Designing a minibinder against the UPF0102 protein QS721_08475

The target is UPF0102 protein QS721_08475 from Endozoicomonadaceae, or possibly one domain of it: MPWTLRKINHQGEKAEKSALQYLKKQGLKFLSKNFACTYGELDLIMLDSDTLTFIEVRFRSKSRFGSPAESITQSKMKKIRMAANIFLQHNSQHKRRFCRFDAVTITHDDDSNQNRLQWTKGAF

The starting binder has 67 residues: DDYIVTFYLPSGRTVQMTLSEFARFARVSPAEIIRAAGTDRGVEIYRRALEKNPAFTRELARRERAQ

This is the structural model for those sequences.
Amino acid sequence: MPWTLRKINHQGEKAEKSALQYLKKQGLKFLSKNFACTYGELDLIMLDSDTLTFIEVRFRSKSRFGSPAESITQSKMKKIRMAANIFLQHNSQHKRRFCRFDAVTITHDDDSNQNRLQWTKGAF
Amino acid sequence: DDYIVTFYLPSGRTVQMTLSEFARFARVSPAEIIRAAGTDRGVEIYRRALEKNPAFTRELARRERAQ
């Protein structure tokens, strides 16, 4: 399928753009974003040198919660892995790369009105 | 409406534009693009836009370079 269509979540779009800008500054090369198939979605797909990296982007507010409970569920991990396999079927030039699944969490602190970005390599 | 279209290029890279932008390049209504998503009609809309609209091809290349 040469193209896909997805509805915009505006808050999610802002977080995704921030994650992409940060990761590009860290030297990763952008390949794709918002890849969708029957099995799931991939937020960002980038190269970390020769490693094909699938990045899940999450946004959360830190104020009022105390501690975050935002782990990626086993069901979500399975969907991400299945979508990654479909991506590789459509992009065979990447099939021999090592693959990694990362997370970027952007936390907004309402008290300070500041965002903090945390990049976890190999998060799942 | 608030939709994003992702094009999967032969290079293995992707390019994005809004539904409105794609509709304009393809000279097809946004509603028809929504209905065509995931179908053979959608493939034909894309192929025809590449054939008939050189500006579309140039814009895909420009956005690929800008990433």
């Amino acid at each position: 399928m040469p193209w896909t269509l997805r509805k915009i979540n505006h808050q999610g779009e802002k977080a995704e753009k921030s994650a992409l800008q940060y990761l590009k500054k860290q030297g990763l090369k952008f390949l794709s974003k918002n890849f969708a198939c029957t099995y799931g979605e991939l937020d960002l797909i980038m190269l970390d040198s020769d490693t094909l990296t699938f990045i899940e982007v999450r946004f959360r507010s830190k104020s009022r919660f105390g501690s975050p409970a935002e782990s990626i569920t086993q069901s979500k991990m399975k969907k991400i892995r299945m979508a990654a396999n479909i991506f590789l079927q459509h992009n065979s030039q990447h099939k021999r790369r090592f693959c990694r699944f990362d997370a970027v969490t952007i936390t907004h602190d309402d008290d300070s009105n500041q965002n903090r970005l945390q990049w976890t390599k190999g998060a799942f | 409406d608030d939709y994003i279209v992702t094009f999967y290029l032969p290079s293995g890279r992707t390019v994005q534009m809004t539904l409105s932008e794609f509709a304009r390049f393809a000279r097809v209504s946004p509603a028809e693009i929504i209905r065509a998503a995931g179908t053979d009609r959608g493939v034909e809309i894309y192929r025809r836009a590449l054939e008939k609209n050189p500006a579309f091809t140039r814009e895909l290349a420009r956005r690929e370079r800008a990433q």

The site centers on the target's N-terminal segment. The binder's first strand pairs with it through backbone hydrogen bonds, from binder D2, I4, T6 and Y8 to target I8, R6, T4 and P2, respectively. Binder strand and helix side chains gather around target W3 and L5, while the binder's second strand touches target S32 and K33.

All structures and binding effects described here are computed, not measured in a laboratory. Each variant mutates the best binder so far, called the reference, which is initially the starting design.

The first variant changes R to F at position 13 and Q to V at position 16, both on the second strand. R13 grazes target F30 and L31, and Q16 hydrogen-bonds to target K33. With these mutations, predicted binding comes out about equal to the reference, which stays. Neither new side chain makes a steady contact, suggesting that the bond to target K33 contributes little.

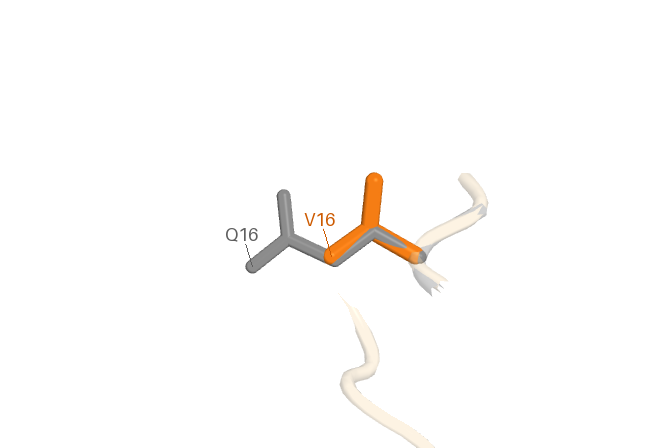
Q to V at position 16, with the old binder laid onto the new pose, the old side chain gray and the new orange; target residues, blue in these close-ups, are too distant to appear. Each close-up shows one of several predicted models, with close polar atoms joined by dashes; the text counts only contacts that most of the models share.

The next variant changes F to W at position 7 and G to R at position 42. F7 lies against target W3, and the backbone of G42, in the third helix, hydrogen-bonds to the same residue. The model suggests looser binding than for the reference. No reliable pose emerges, so crowding around target W3 by the larger side chains is only a guess.

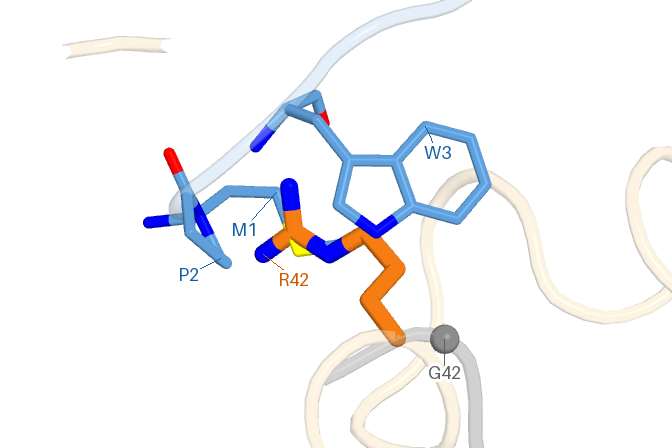
G to R at position 42, laid onto the earlier pose beside target M1, P2 and W3.

Another variant combines Y to D at position 3, I to R at 34, V to E at 43 and K to F at 52. Y3 touches target L5 and K7, I34 touches target L5, V43 meets target M1 and P2, and K52 has no steady partner. Engineered into the reference, the mutations loosen predicted binding. The complex cannot be placed with confidence, but charges probably suit these largely nonpolar contacts poorly.

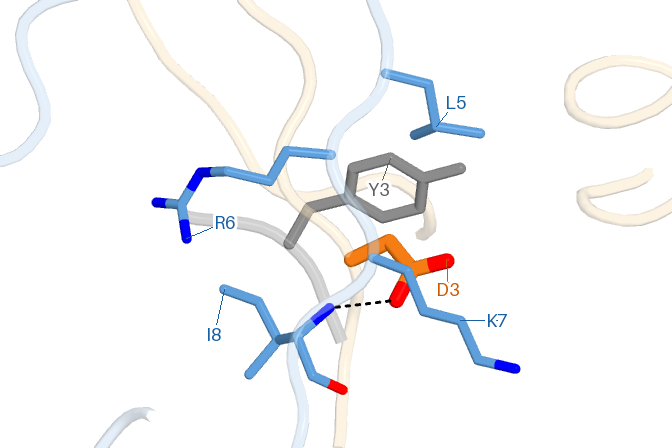
Y to D at position 3, with target L5, R6, K7 and I8.

Next come T to A at position 14 and Y to M at position 46. T14 hydrogen-bonds to target S32, and Y46, in the third helix, rests on target P2 and W3. The pair leaves the modelled hold on the target tighter, and this variant becomes the reference. The pose shifts: A14 pairs its backbone with target A36 and nestles against target A36 and C37, while M46 touches target M1 and W3. Alanine's small size may let the second strand settle against this new stretch, although neither mutation is tested alone.

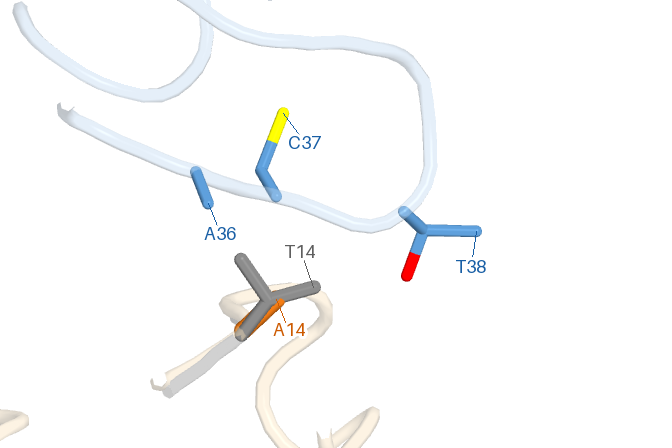
T to A at position 14, with the old binder laid onto the new pose near target A36, C37 and T38.

The following variant changes D to W at position 1, D to K at 2, I to V at 4 and I to V at 34. D1 has no steady contact, D2 pairs with target I8, I4 lies against target R6 and I8, and I34 touches target L5. The predicted change in binding is a decrease. Yet W1 reaches target K7, I8 and N9, and K2 forms a salt bridge with target E13. Both valines keep nonpolar contacts, but being shorter they may fill the space less well. Added contacts do not guarantee a better design.

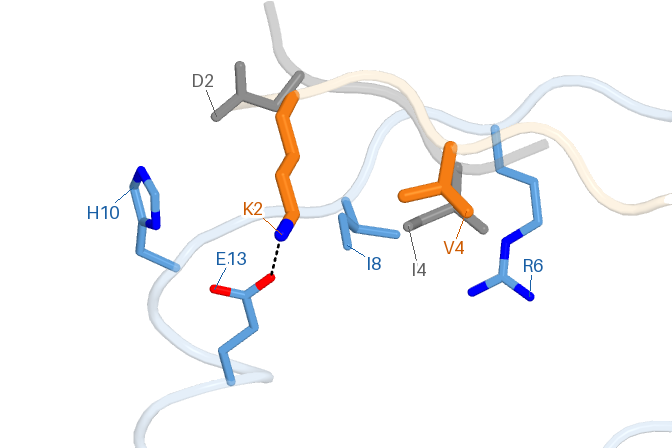
D to K at position 2 and I to V at position 4, with target R6, I8, H10 and E13.

Now Y changes to W at position 3, Y to M at 8, R to G at 13 and L to F at 60. Y3 spans target L5 to K7, Y8 touches target P2 to T4 and T38, R13 lies on target H90, and L60 meets target M1. Computed binding comes out about level with the reference, which is retained. Binder W3 and F60 keep the old contacts, M8 gives up target W3 and the hydrogen bond to target T4, and G13 only brushes the target. Neither the tyrosine hydroxyl at 8 nor the arginine seems essential, though gains and losses could cancel.

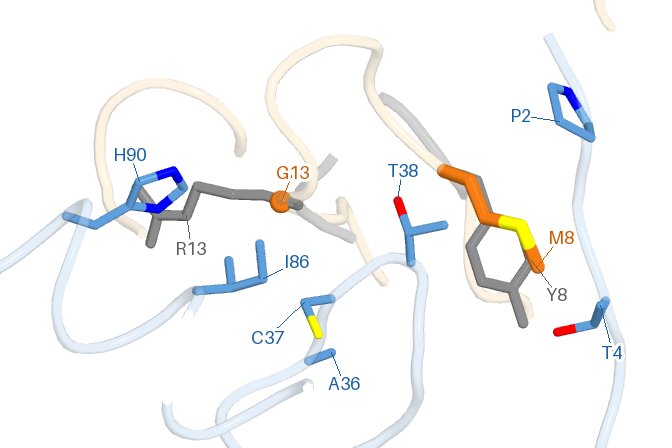
Y to M at position 8 and R to G at position 13, with target P2, T4, A36 to T38, I86 and H90.

The next mutations are D to F at position 2, R to Y at 13 and I to M at 34, whose partners are target I8, H90 and L5, respectively. The model points to a looser complex than the reference. All these contacts survive and Y13 adds target F35, but binder Y3 and I4 lose side-chain contact with target R6. The contacts do not single out a cause.

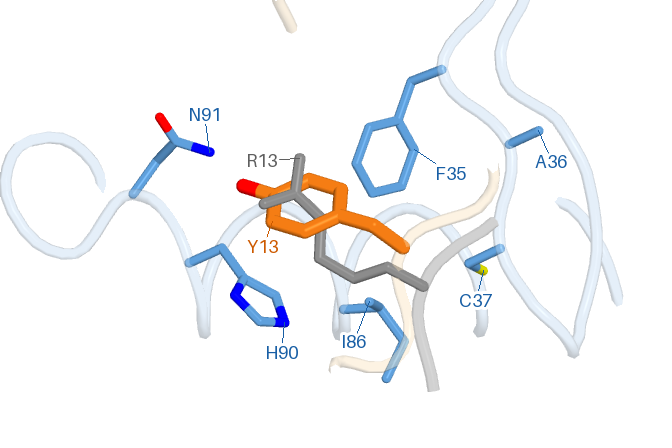
R to Y at position 13, with target F35, A36, C37, I86, H90 and N91.

Another variant changes V to H at position 5, G to L at 12 and A to M at 14. V5 touches target W3, while G12 and A14 pair their backbones with target T38 and A36. Built into the reference, these mutations greatly weaken predicted binding. No dependable pose is found. Bulky side chains at 12 and 14 could obstruct the close approach of the backbones, and polar histidine may suit target W3 poorly.

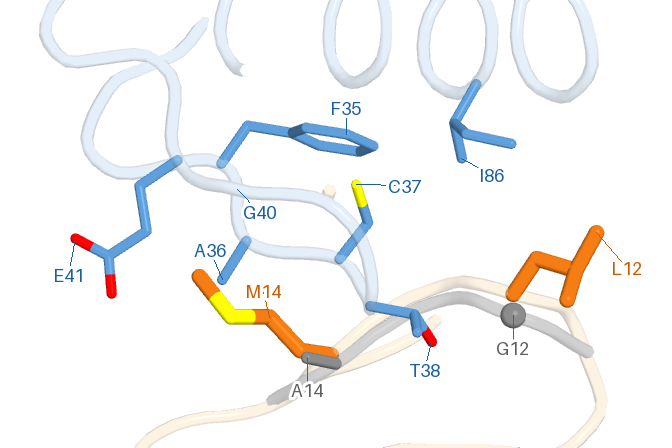
G to L at position 12 and A to M at position 14, laid onto the earlier pose near target F35 to T38, G40, E41 and I86.

Then come D to E at position 1, V to A at 5 and L to E at 60. D1 lacks a steady partner, V5 rests on target W3, and L60 rests on target M1. The mutations leave the modelled grip looser than that of the reference. A5 no longer reaches target W3, neither glutamate engages steadily, and binder G12 loses a hydrogen bond to target T38. Reduced nonpolar packing is a plausible cause.

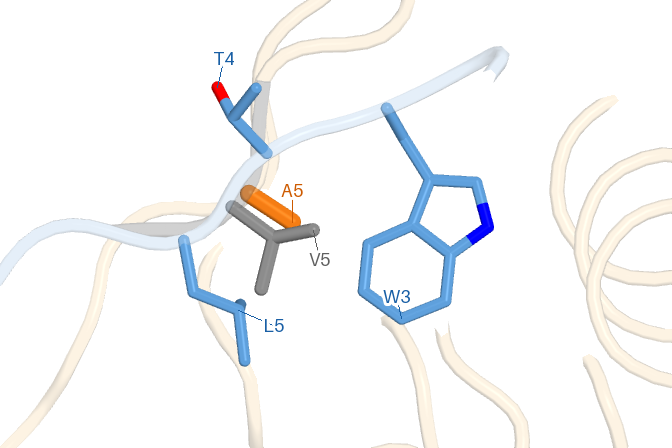
V to A at position 5, with target W3, T4 and L5.

The next variant changes Y to H at position 8, R to F at 13 and A to T at 14. Y8 covers target P2 to T4 and T38, R13 touches target H90, and A14 pairs with target A36. The expected effect on binding is a decrease. H8 loses target T38, F13 adds target I86, and T14 still hydrogen-bonds to the target backbone but loses the backbone-to-backbone pairing. Branched threonine may fit this spot less well than alanine.

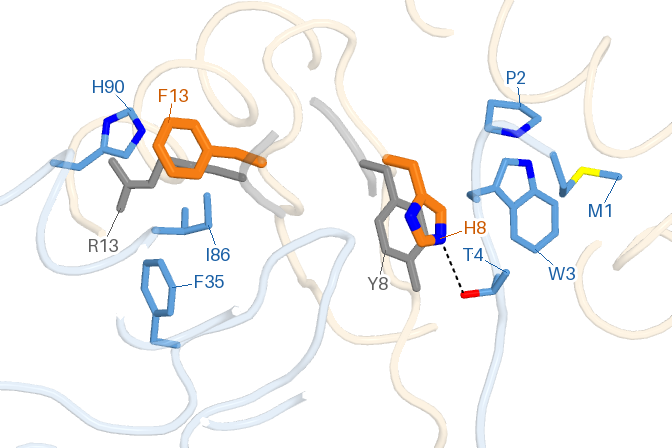
Y to H at position 8 and R to F at position 13, with target M1 to T4, F35, I86 and H90.

A further variant combines D to Q at position 2, F to M at 22, V to F at 43 and Q to E at 67. D2 pairs with target I8, F22 touches target W3, and V43 grazes it. Q67 lies on target F35 and hydrogen-bonds to the backbone of target A36. Predicted binding comes out weaker than for the reference. Q2 keeps its pairing, and M22 and F43 both touch target W3, but binder V5 loses it and E67 disengages. Glutamate lacks glutamine's hydrogen-bond-donating amide, which may explain part of the loss.

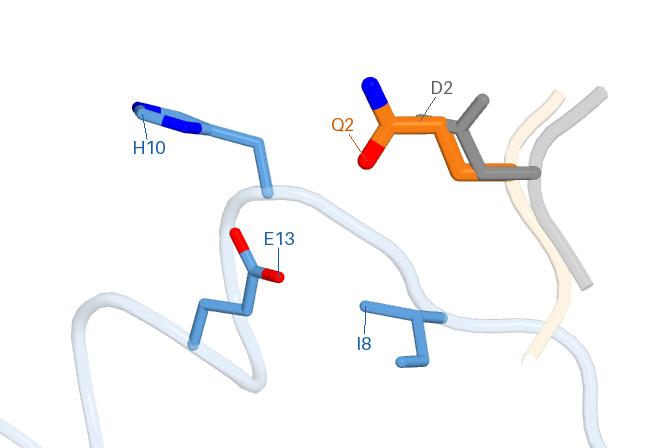
D to Q at position 2, with target I8, H10 and E13.

Next, F changes to V at position 7, Y to H at 8 and R to L at 13. F7 touches target M1 and W3, Y8 covers target P2 to T4 and T38, and R13 lies on target H90. The model indicates much tighter binding, and the variant becomes the reference. V7 only skims target P2 and W3, H8 keeps just target P2, and L13 lies against target F35 and H90. Leucine may fit between those rings, and valine may ease crowding. H8 also appeared in a variant predicted to be weaker, so it is unlikely to explain the gain alone.

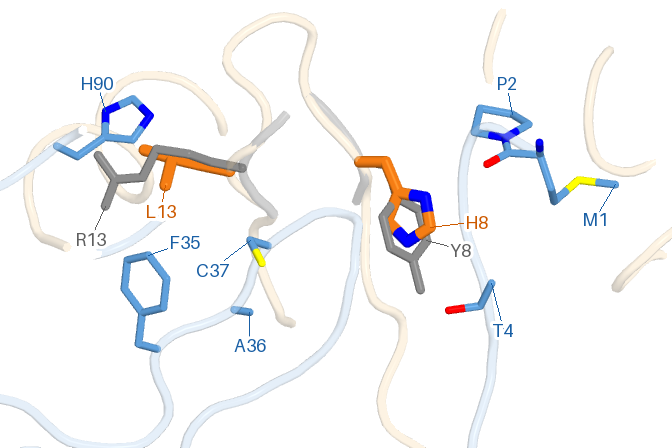
Y to H at position 8 and R to L at position 13, with target M1, P2, T4, F35 to C37 and H90.

The following variant changes I to V at position 33 and E to R at 51. I33, in the second helix, touches target W3, and E51 has no steady contact. Introduced into the reference, the mutations preserve predicted binding and are not carried forward. V33 still reaches target W3 and R51 remains free, so both changes appear tolerated.

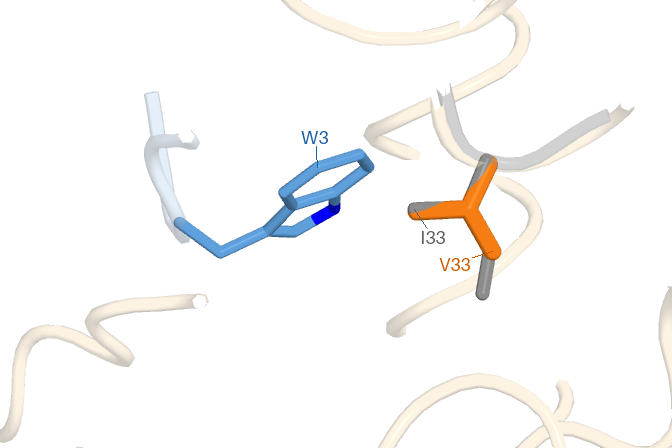
I to V at position 33, beside target W3.

Another variant changes D to S at position 1, I to L at 4, H to F at 8 and M to Y at 46. D1 is unengaged, I4 touches target R6 and I8, H8 touches target P2, and M46 meets target P2 and W3. The set leaves the modelled hold tighter and becomes the reference. S1 reaches target K7, L4 keeps its pairing with target R6 and packing on target I8, and Y46 has the same partners as methionine. F8 spreads over target P2, W3, T4 and T38, a likely but unisolated contribution. The return of Y46 hints that A14 mattered more in the earlier pair.

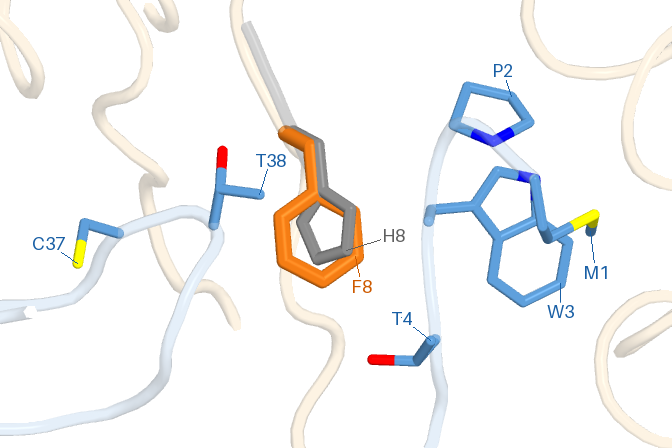
H to F at position 8, with target M1 to T4, C37 and T38.

Then D changes to Q at position 2, V to L at 7 and L to I at 13. D2 pairs with and lies against target I8, V7 skims target P2 and W3, and L13 touches target F35 and H90. The computed change in binding is a decrease. I13 keeps the same partners and L7 presses on target W3, but binder Q2 and L4 no longer pack against target I8. Extra bulk at 7 or altered branching at 13 may disturb the fit.

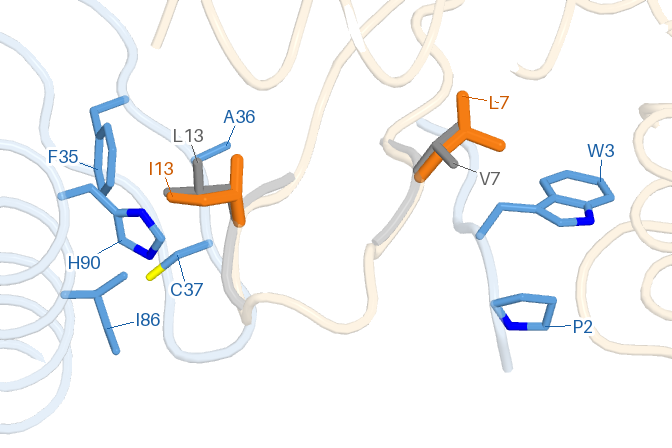
L to I at position 13 and V to L at position 7, with target P2, W3, F35 to C37, I86 and H90.

The next variant combines Y to Q at position 3, I to L at 34 and Q to R at 67. Y3 covers target L5 and K7, I34 touches target L5, and Q67 engages target F35 and A36. Predicted binding comes out far weaker than for the reference. Q3 and L34 make only glancing contacts, and R67 stays on target F35 but bonds to the backbone of target N34 instead. Uncovering target L5 from both the strand and the helix is a likely contributor.

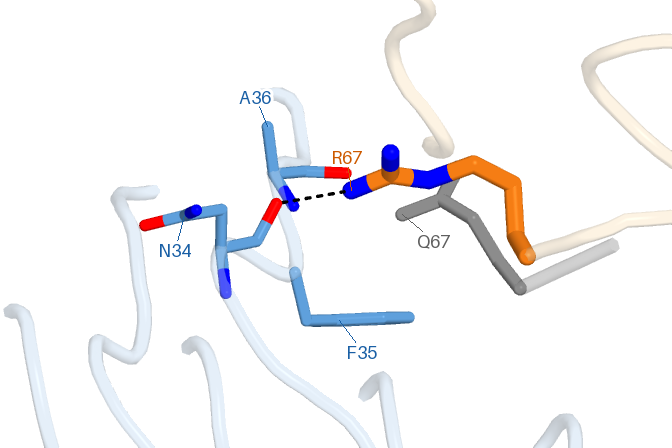
Q to R at position 67, with target N34, F35 and A36.

Now I changes to F at position 33 and Q to Y at 67. I33 touches target W3, and Q67 engages target F35 and the backbone of target A36. The model suggests looser binding than for the reference. Both new residues keep these contacts, but binder A37 loses target L5. The larger ring at 33 may nudge the adjoining loop away, though the cause is uncertain.

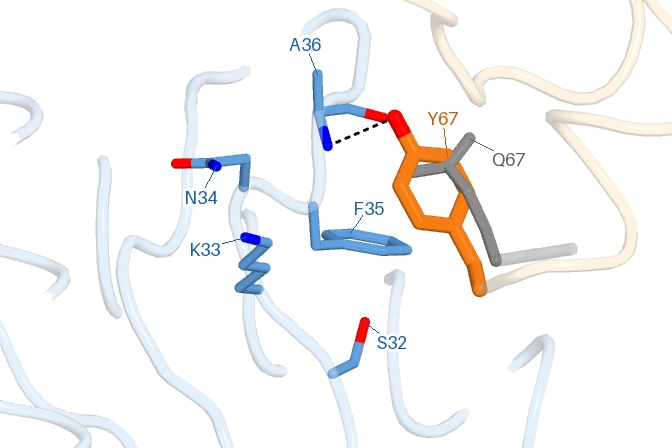
Q to Y at position 67, with target S32, K33, N34, F35 and A36.

The best design is therefore the current reference, which carries S1, L4, V7, F8, L13 and A14 and is predicted to bind far better than the start, with a confidently modelled interface: SDYLVTVFLPSGLAVQMTLSEFARFARVSPAEIIRAAGTDRGVEIYRRALEKNPAFTRELARRERAQ

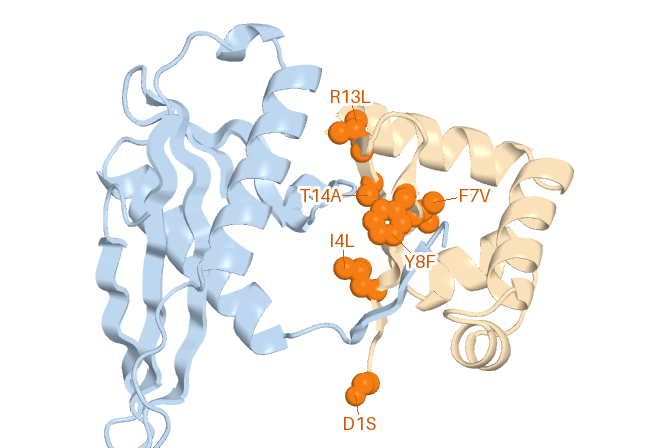
The final complex, with the target pale blue, the binder pale orange and side chains that differ from the start as orange spheres.

For this target, the predictions favor backbone pairing in two places: binder positions 2, 4, 6 and 8 along the target's N-terminal segment, and binder 12 and 14 against target T38 and A36. They favor small residues, G12 and A14, at the second pairing, with L13 against target F35 and H90. Target W3 is best enclosed by binder V5, F8, F22, I33 or V33, A37 and Y46, with G42 supplying a hydrogen bond and a modest valine at 7. Target L5 is best covered by an aromatic residue at binder position 3 and isoleucine at 34, and target I8 by binder D2 and L4. Binder Q67 suits target F35 and A36.

The predictions discourage charges in the nonpolar contacts, bulk at binder positions 7, 12, 14, 33 and 42, and replacement of binder D2, V5, I34 or Q67. Because mutations are always tested in groups, each of these preferences is an inference.